# Engineering an antibody Fv against the UBX domain-containing protein 2B SEP domain

The target is the SEP domain of human UBX domain-containing protein 2B.

Target sequence: DVQILLKLWSNGFSLDDGELRPYNEPTNAQFLESVKRGEIPLELQRLVHGGQVNLDMEDHQDQEYI

Starting Fv, with the heavy chain (HC) and light chain (LC) each numbered sequentially: VH: QVQLQESGAGLVKPSETLSLTCGVAGGSVSDHAWSWIRQPPGKGLEWIGEINRSGSTNYNPSLKSRVTISVDTSKSQFSLKLSSVTAADTAVYYCARIVRYGSIPLYFDYWGQGTLVTVSS VL: DIQMTQSPSILSASVGDRVTITCRASQSIDYDLAWYQQKPGKAPTLVIYDFHRLRSGVPSRFSGTESGTEFTLTISSLQPDDFATYYCQQHYSRPWTFGQGTKLEIK

Predicted structure:
């Protein structure tokens, strides 16, 4: 299993060590829609090549990324 | 912000061991994964290997038997040893921080300035 | 090992030009490609990850696209700061491999 931490910020989201992904970018919006539906986004499914992803969320929406 | 700095001997004799350290400032060496990458003069980049937060390592198969990467958290450093060097190992050596998704390493977002190591008798 | 082949090896261009650099993978790497810029005597710096996503602080004149196993870096209006050597790197499977580089030089 692959554990990935999704952090929600005031200006976008980040995955683990990754860069800020702005909310208004269309592929980022699609990503979050999948998460809202309780589904693992296709982007992450491809990353693990059919393996299992556990996606945890942290709310930091009162803070900007960095 | 993270800053990386390579150090070590710039001249190594053939058959000996190349030894470099990378000092990490502005971040925790234990919170990330780290890599060594080299570039022969005038040529492209070659991944040498990496060390994860757990201390586990992965090495380029072309170099695997000669490479050791380790971390010293007390000194905020990680290191490279490359044994049995030849002239083909002459290169600029870079340390780099790995961006990961979970346990999956991806790409390198911070690099040191690089240090030239020449293998010559 | 996944081989990454860049073209052209050297590209001469003028300030203001639109330039493209391509990188072809020897097998499918999904979208797992990064681009780096390297100036003489300096370390590479990350420009693009996940084939199209700009690193924070990278000017919007840089973009990346994909068609199958071919990936393209585009600079829409070349600036003096953009003359450098560019490398692609696949992050699909170990060992991580780089293209041989494209030197973008002033015409």

All structures and outcomes here come from a structure prediction model, not from measurement, and real binding may differ.

## CDR-H3 and the hydrophobic patch

The first design mutates HC Ile104 to Leu, which is predicted to weaken binding slightly. In the parent, meaning the best design so far, this CDR-H3 isoleucine rests against target Val2 on a strand and Leu47 and Val48 on a helix. Leucine cannot be placed reliably, but since it is similarly hydrophobic, shape may be what matters. Ile104 stays.

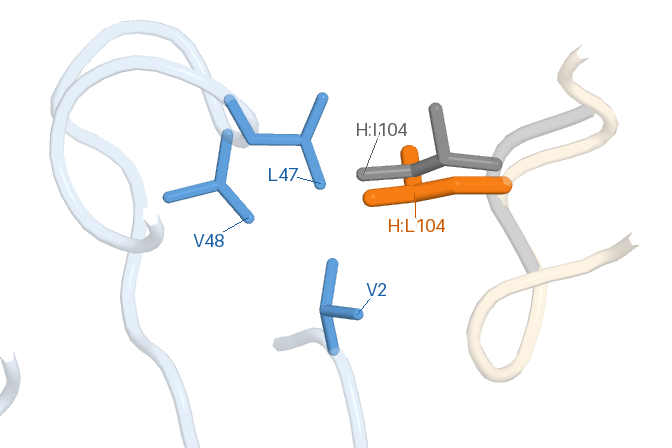
HC Ile104 to Leu beside target Val2, Leu47 and Val48, with the old side chain gray, the new one orange and target residues blue. Each close-up shows one of several predicted models, with close polar atoms joined by dashes; the discussion ignores those that don't recur across predictions.

Changing the neighboring HC Ser103 to Met reduces predicted binding. The serine only grazes target Val2, and the methionine's position is uncertain. A long side chain may be hard to accommodate in this loop, although no contact shows why. Ser103 is kept.

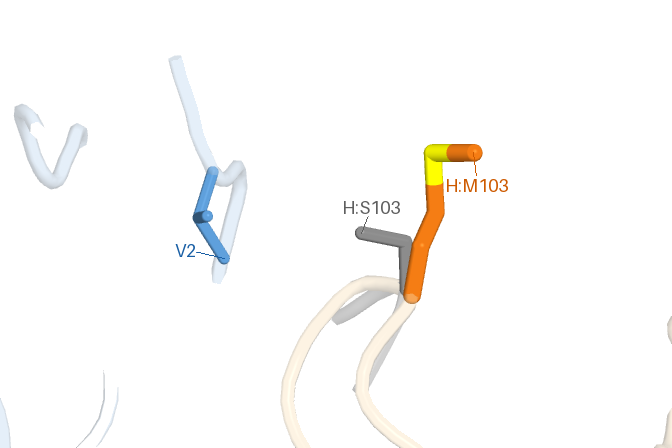
HC Ser103 to Met beside target Val2.

With HC Tyr101 to Arg, predicted binding is essentially unchanged. The tyrosine lies against target Leu15 and Leu47, whereas the model finds no dependable placement for arginine. Its long aliphatic stem might substitute for part of the ring, but that is conjecture. The starting Fv remains the parent.

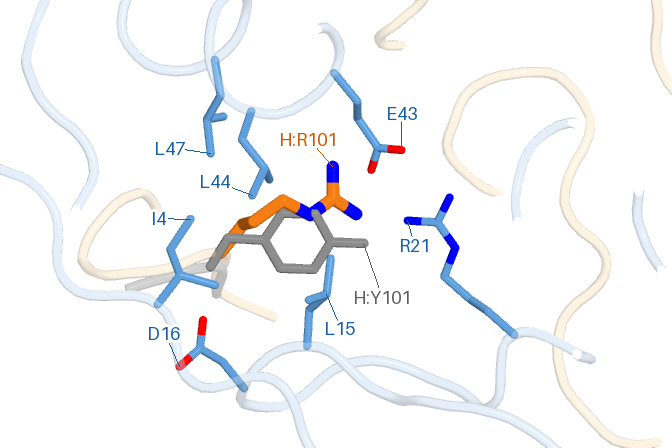
HC Tyr101 to Arg among target residues including Leu15, Glu43 and Leu47.

## CDR-L2 and the helix bearing Glu43

Mutating LC Asp50 to Tyr is predicted to boost binding greatly. The aspartate holds a negative charge close to target Glu43, while the tyrosine packs against both Glu43 and Leu47. The gain probably comes from replacing repulsion with a neutral ring that covers the helix surface.

Elsewhere, HC Leu106 meets target Leu47, and LC Asp32 and Tyr49 form hydrogen bonds to target His49 and Glu19, respectively. HC Asp109 no longer sits near the like-charged Glu19, although LC Arg53 loses its links to target Glu25 and Thr27. This design becomes the parent.

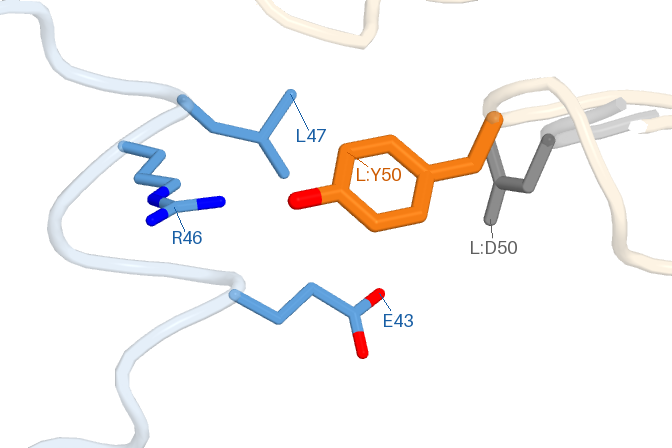
LC Asp50 to Tyr beside target Glu43, Arg46 and Leu47.

## The heavy chain around the Asp17 loop

The next design combines HC Arg100 to Lys with HC Ile104 to Tyr, and comes out far behind in the prediction. In the parent, Arg100 makes backbone hydrogen bonds with target Asp17, and Ile104 contacts target Val2 and Val48. Neither replacement is positioned with confidence. Lysine may alter the loop conformation, or tyrosine may be too bulky, but their effects cannot be separated. Both are dropped.

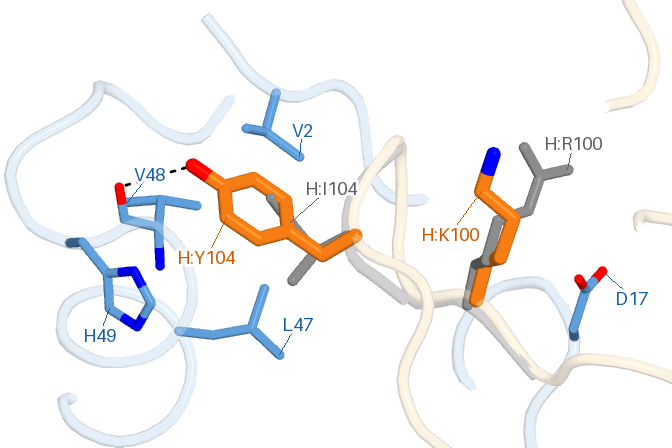
HC Arg100 to Lys and HC Ile104 to Tyr, with target residues including Val2, Asp17 and Val48.

HC Val99 to Thr is predicted to diminish binding sharply. Both side chains pack against target Asp17, and the design even adds light chain contacts with target Thr27 and Glu19, so the contacts do not explain the loss. Threonine swaps a methyl group for a hydroxyl, which may be costly to bury. Val99 remains.

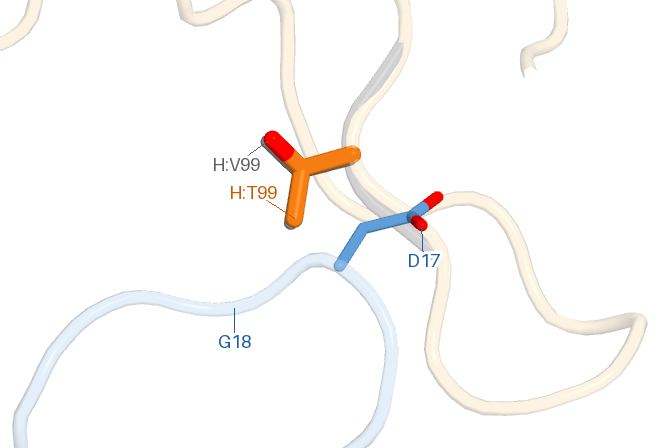
HC Val99 to Thr beside target Asp17 and Gly18.

A design carrying HC Tyr101 to Ile is far inferior by the score. Isoleucine keeps the contacts with target Leu15 and Leu47 and also reaches Ile4, while LC Arg53 and Arg55 gain contacts. However, HC Ile104 leaves target Val2, and LC Tyr49 loses its hold on target Glu19. Since arginine is tolerated in the starting Fv, position 101 may need a long side chain without a branch next to the backbone. Tyr101 is retained.

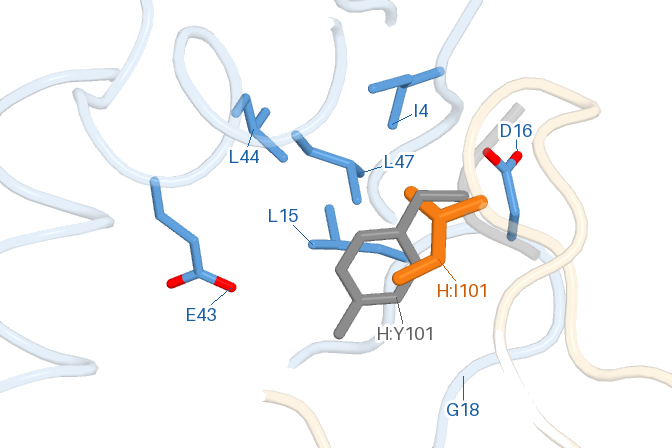
HC Tyr101 to Ile among target residues including Ile4, Leu15 and Leu47.

In CDR-H1, mutating HC Asp31 to His is predicted to weaken binding. Neither residue contacts the target consistently. The changes elsewhere, such as HC Tyr101 reaching target Ile4, are all added contacts and leave the decline unexplained. The parent stands.

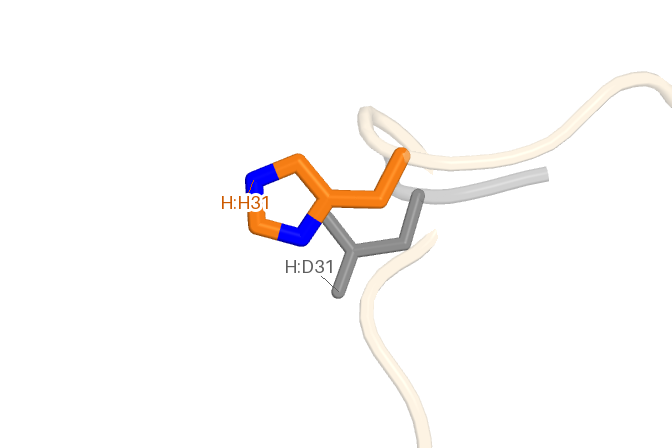
HC Asp31 to His, with no target residue near enough to show.

Pairing HC Asp31 to Ser with HC Ile98 to Leu improves predicted binding slightly. Ser31 now brushes target Asp17, and Leu98 touches it as lightly as the isoleucine does. HC Arg53 also gains a salt bridge to Asp17. Removing a negative charge near this acidic loop may help, but the histidine result suggests that removal alone is not enough, and neither mutation can be credited separately. Both pass into the new parent.

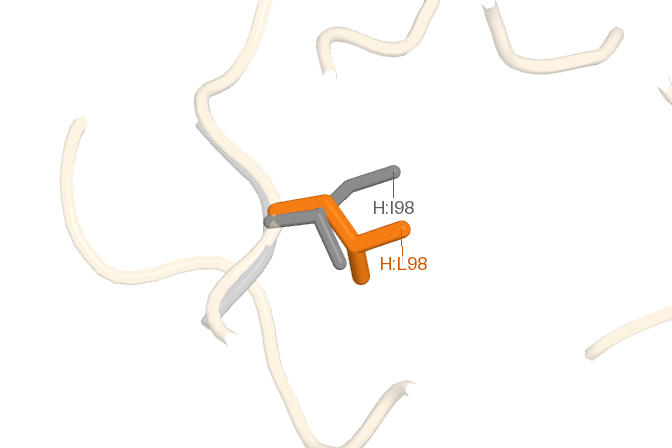
HC Ile98 to Leu, with no target residue close enough to draw.

## CDR-L1 and target Arg46

LC Tyr31 to Lys comes out about level with the parent in the prediction. Both residues lie against target Arg46, although lysine brings a like charge close to it. The retained packing may be what counts here, with little need for an aromatic ring. The parent keeps its tyrosine.

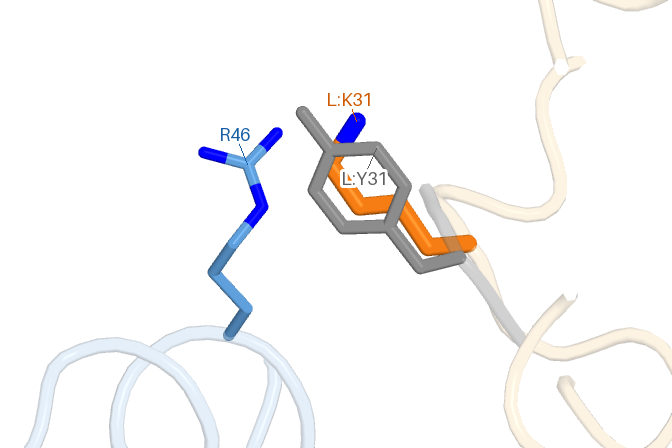
LC Tyr31 to Lys beside target Arg46.

## Heavy chain packing at Asp17 and Leu15

Together, HC His32 to Tyr and HC Val99 to Lys greatly reduce predicted binding. His32 and Val99 both sit against target Asp17 in the parent, and the placement of their replacements is unresolved. Lysine might seem a natural partner for aspartate, but this result and the threonine one are consistent with a need for a small nonpolar residue at 99. Tyr32 could also be responsible, and neither mutation is kept.

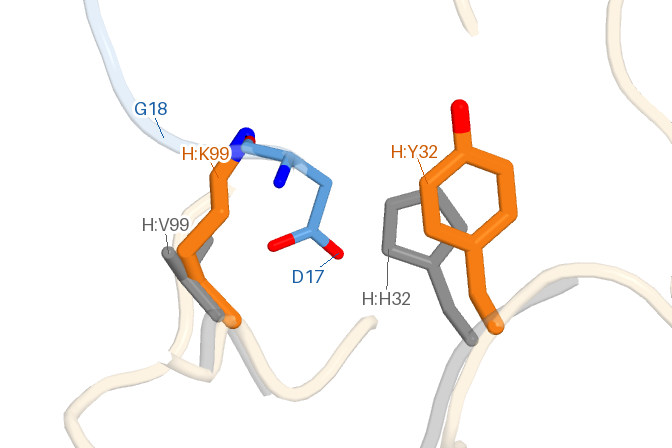
HC His32 to Tyr and HC Val99 to Lys beside target Asp17 and Gly18.

HC Tyr101 to Ile, now made in the parent carrying HC Ser31 and Leu98, comes out far behind in the prediction. Isoleucine again adds target Ile4 to the Leu15 and Leu47 contacts, and LC Asp30 engages target His49. Yet HC Arg53 loses its salt bridge to Asp17, while HC Ile104 and Leu106 part from target Val48 and Leu47, respectively. In both backgrounds, extra local packing seems to come at the expense of the surrounding interface. The mutation is discarded.

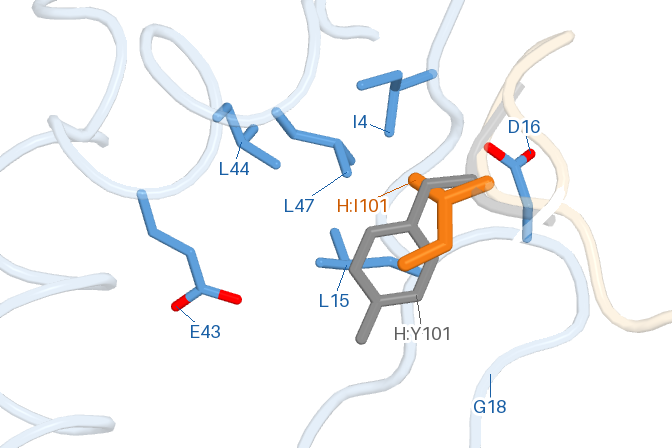
HC Tyr101 to Ile, with target Ile4, Leu15, Leu47 and their neighbors.

## CDR-L2 near Thr27 and Glu19

Changing LC His52 to Ser is predicted to strengthen binding slightly. Neither side chain has a lasting contact with the target, so the contacts offer no explanation. The smaller residue might help the loop position LC Tyr50 and Arg53. This design becomes the parent.

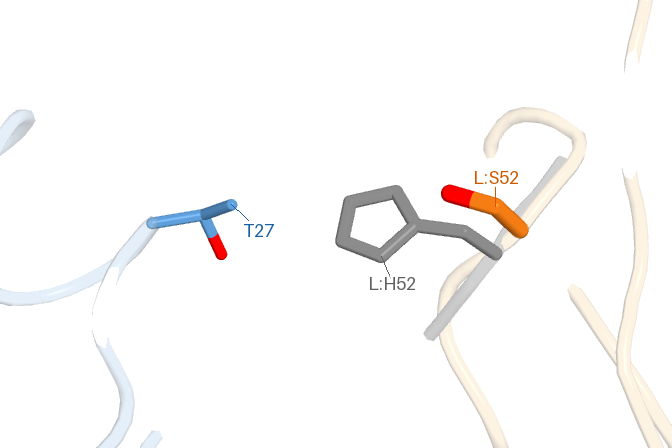
LC His52 to Ser near target Thr27.

A design with HC Ser31 to Tyr and LC Arg55 to Lys is inferior by the score. Lys55 forms a salt bridge with target Glu19, which the arginine only skims. Meanwhile, HC Tyr31 lacks the serine's light touch on target Asp17, and HC His32 loses its packing there. Disruption around Asp17 may outweigh the new salt bridge, but neither mutation is tested alone. Both are set aside.

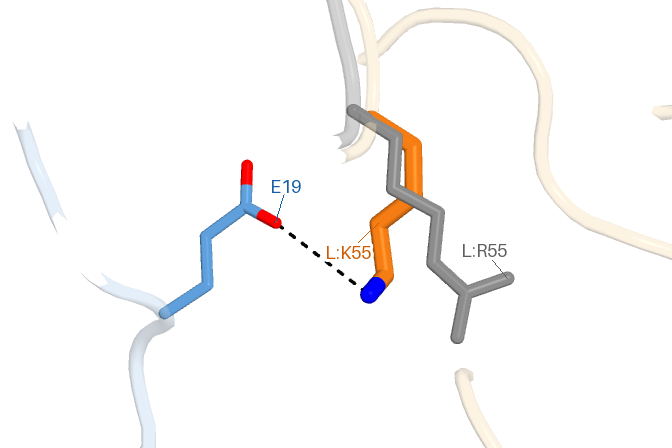
LC Arg55 to Lys beside target Glu19.

## The whole interface

The best design carries HC Asp31 to Ser, HC Ile98 to Leu, LC Asp50 to Tyr and LC His52 to Ser. It comes out far ahead of the starting Fv in the prediction, with a confidently modelled interface, and its largest step comes from LC Tyr50.

Final sequence: VH: QVQLQESGAGLVKPSETLSLTCGVAGGSVSSHAWSWIRQPPGKGLEWIGEINRSGSTNYNPSLKSRVTISVDTSKSQFSLKLSSVTAADTAVYYCARLVRYGSIPLYFDYWGQGTLVTVSS VL: DIQMTQSPSILSASVGDRVTITCRASQSIDYDLAWYQQKPGKAPTLVIYYFSRLRSGVPSRFSGTESGTEFTLTISSLQPDDFATYYCQQHYSRPWTFGQGTKLEIK

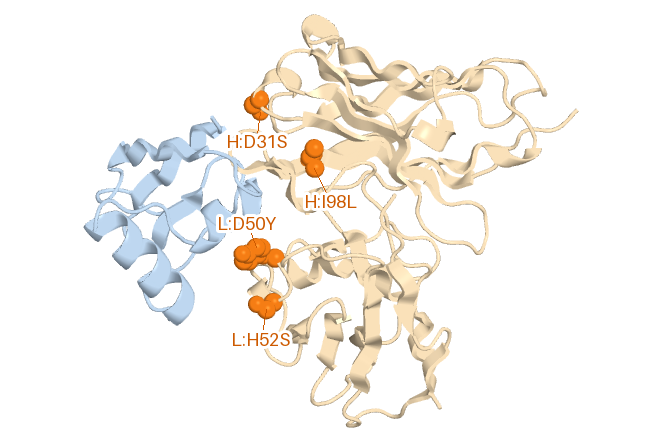
The final complex, with the target pale blue, the binder pale orange and side chains that differ from the start as orange spheres.

The predictions favor a binder that covers the hydrophobic patch of target Val2, Leu15, Leu47 and Val48 with HC Tyr101, Ile104 and Leu106. Beside target Glu43, they favor a neutral aromatic residue at LC position 50, with LC Arg53 supplying a salt bridge. At the acidic loop, they favor keeping HC His32 and the small, nonpolar HC Val99 against target Asp17, along with the backbone hydrogen bonds of HC Arg100 and Gly102.

LC Tyr49 and Ser56 provide hydrogen bonds to target Glu19, LC Asp32 and Tyr92 engage target His49, and LC position 31 accepts tyrosine or lysine against target Arg46. Serine at LC position 52 and the pairing of HC Ser31 with Leu98 are mild preferences.

The predictions argue against a negative charge facing target Glu43, a polar residue at HC position 99, isoleucine at HC position 101, methionine at HC position 103 and histidine at HC position 31. They also favor leaving HC Ile104 in place, and judging any added contact by what happens to the rest of the interface.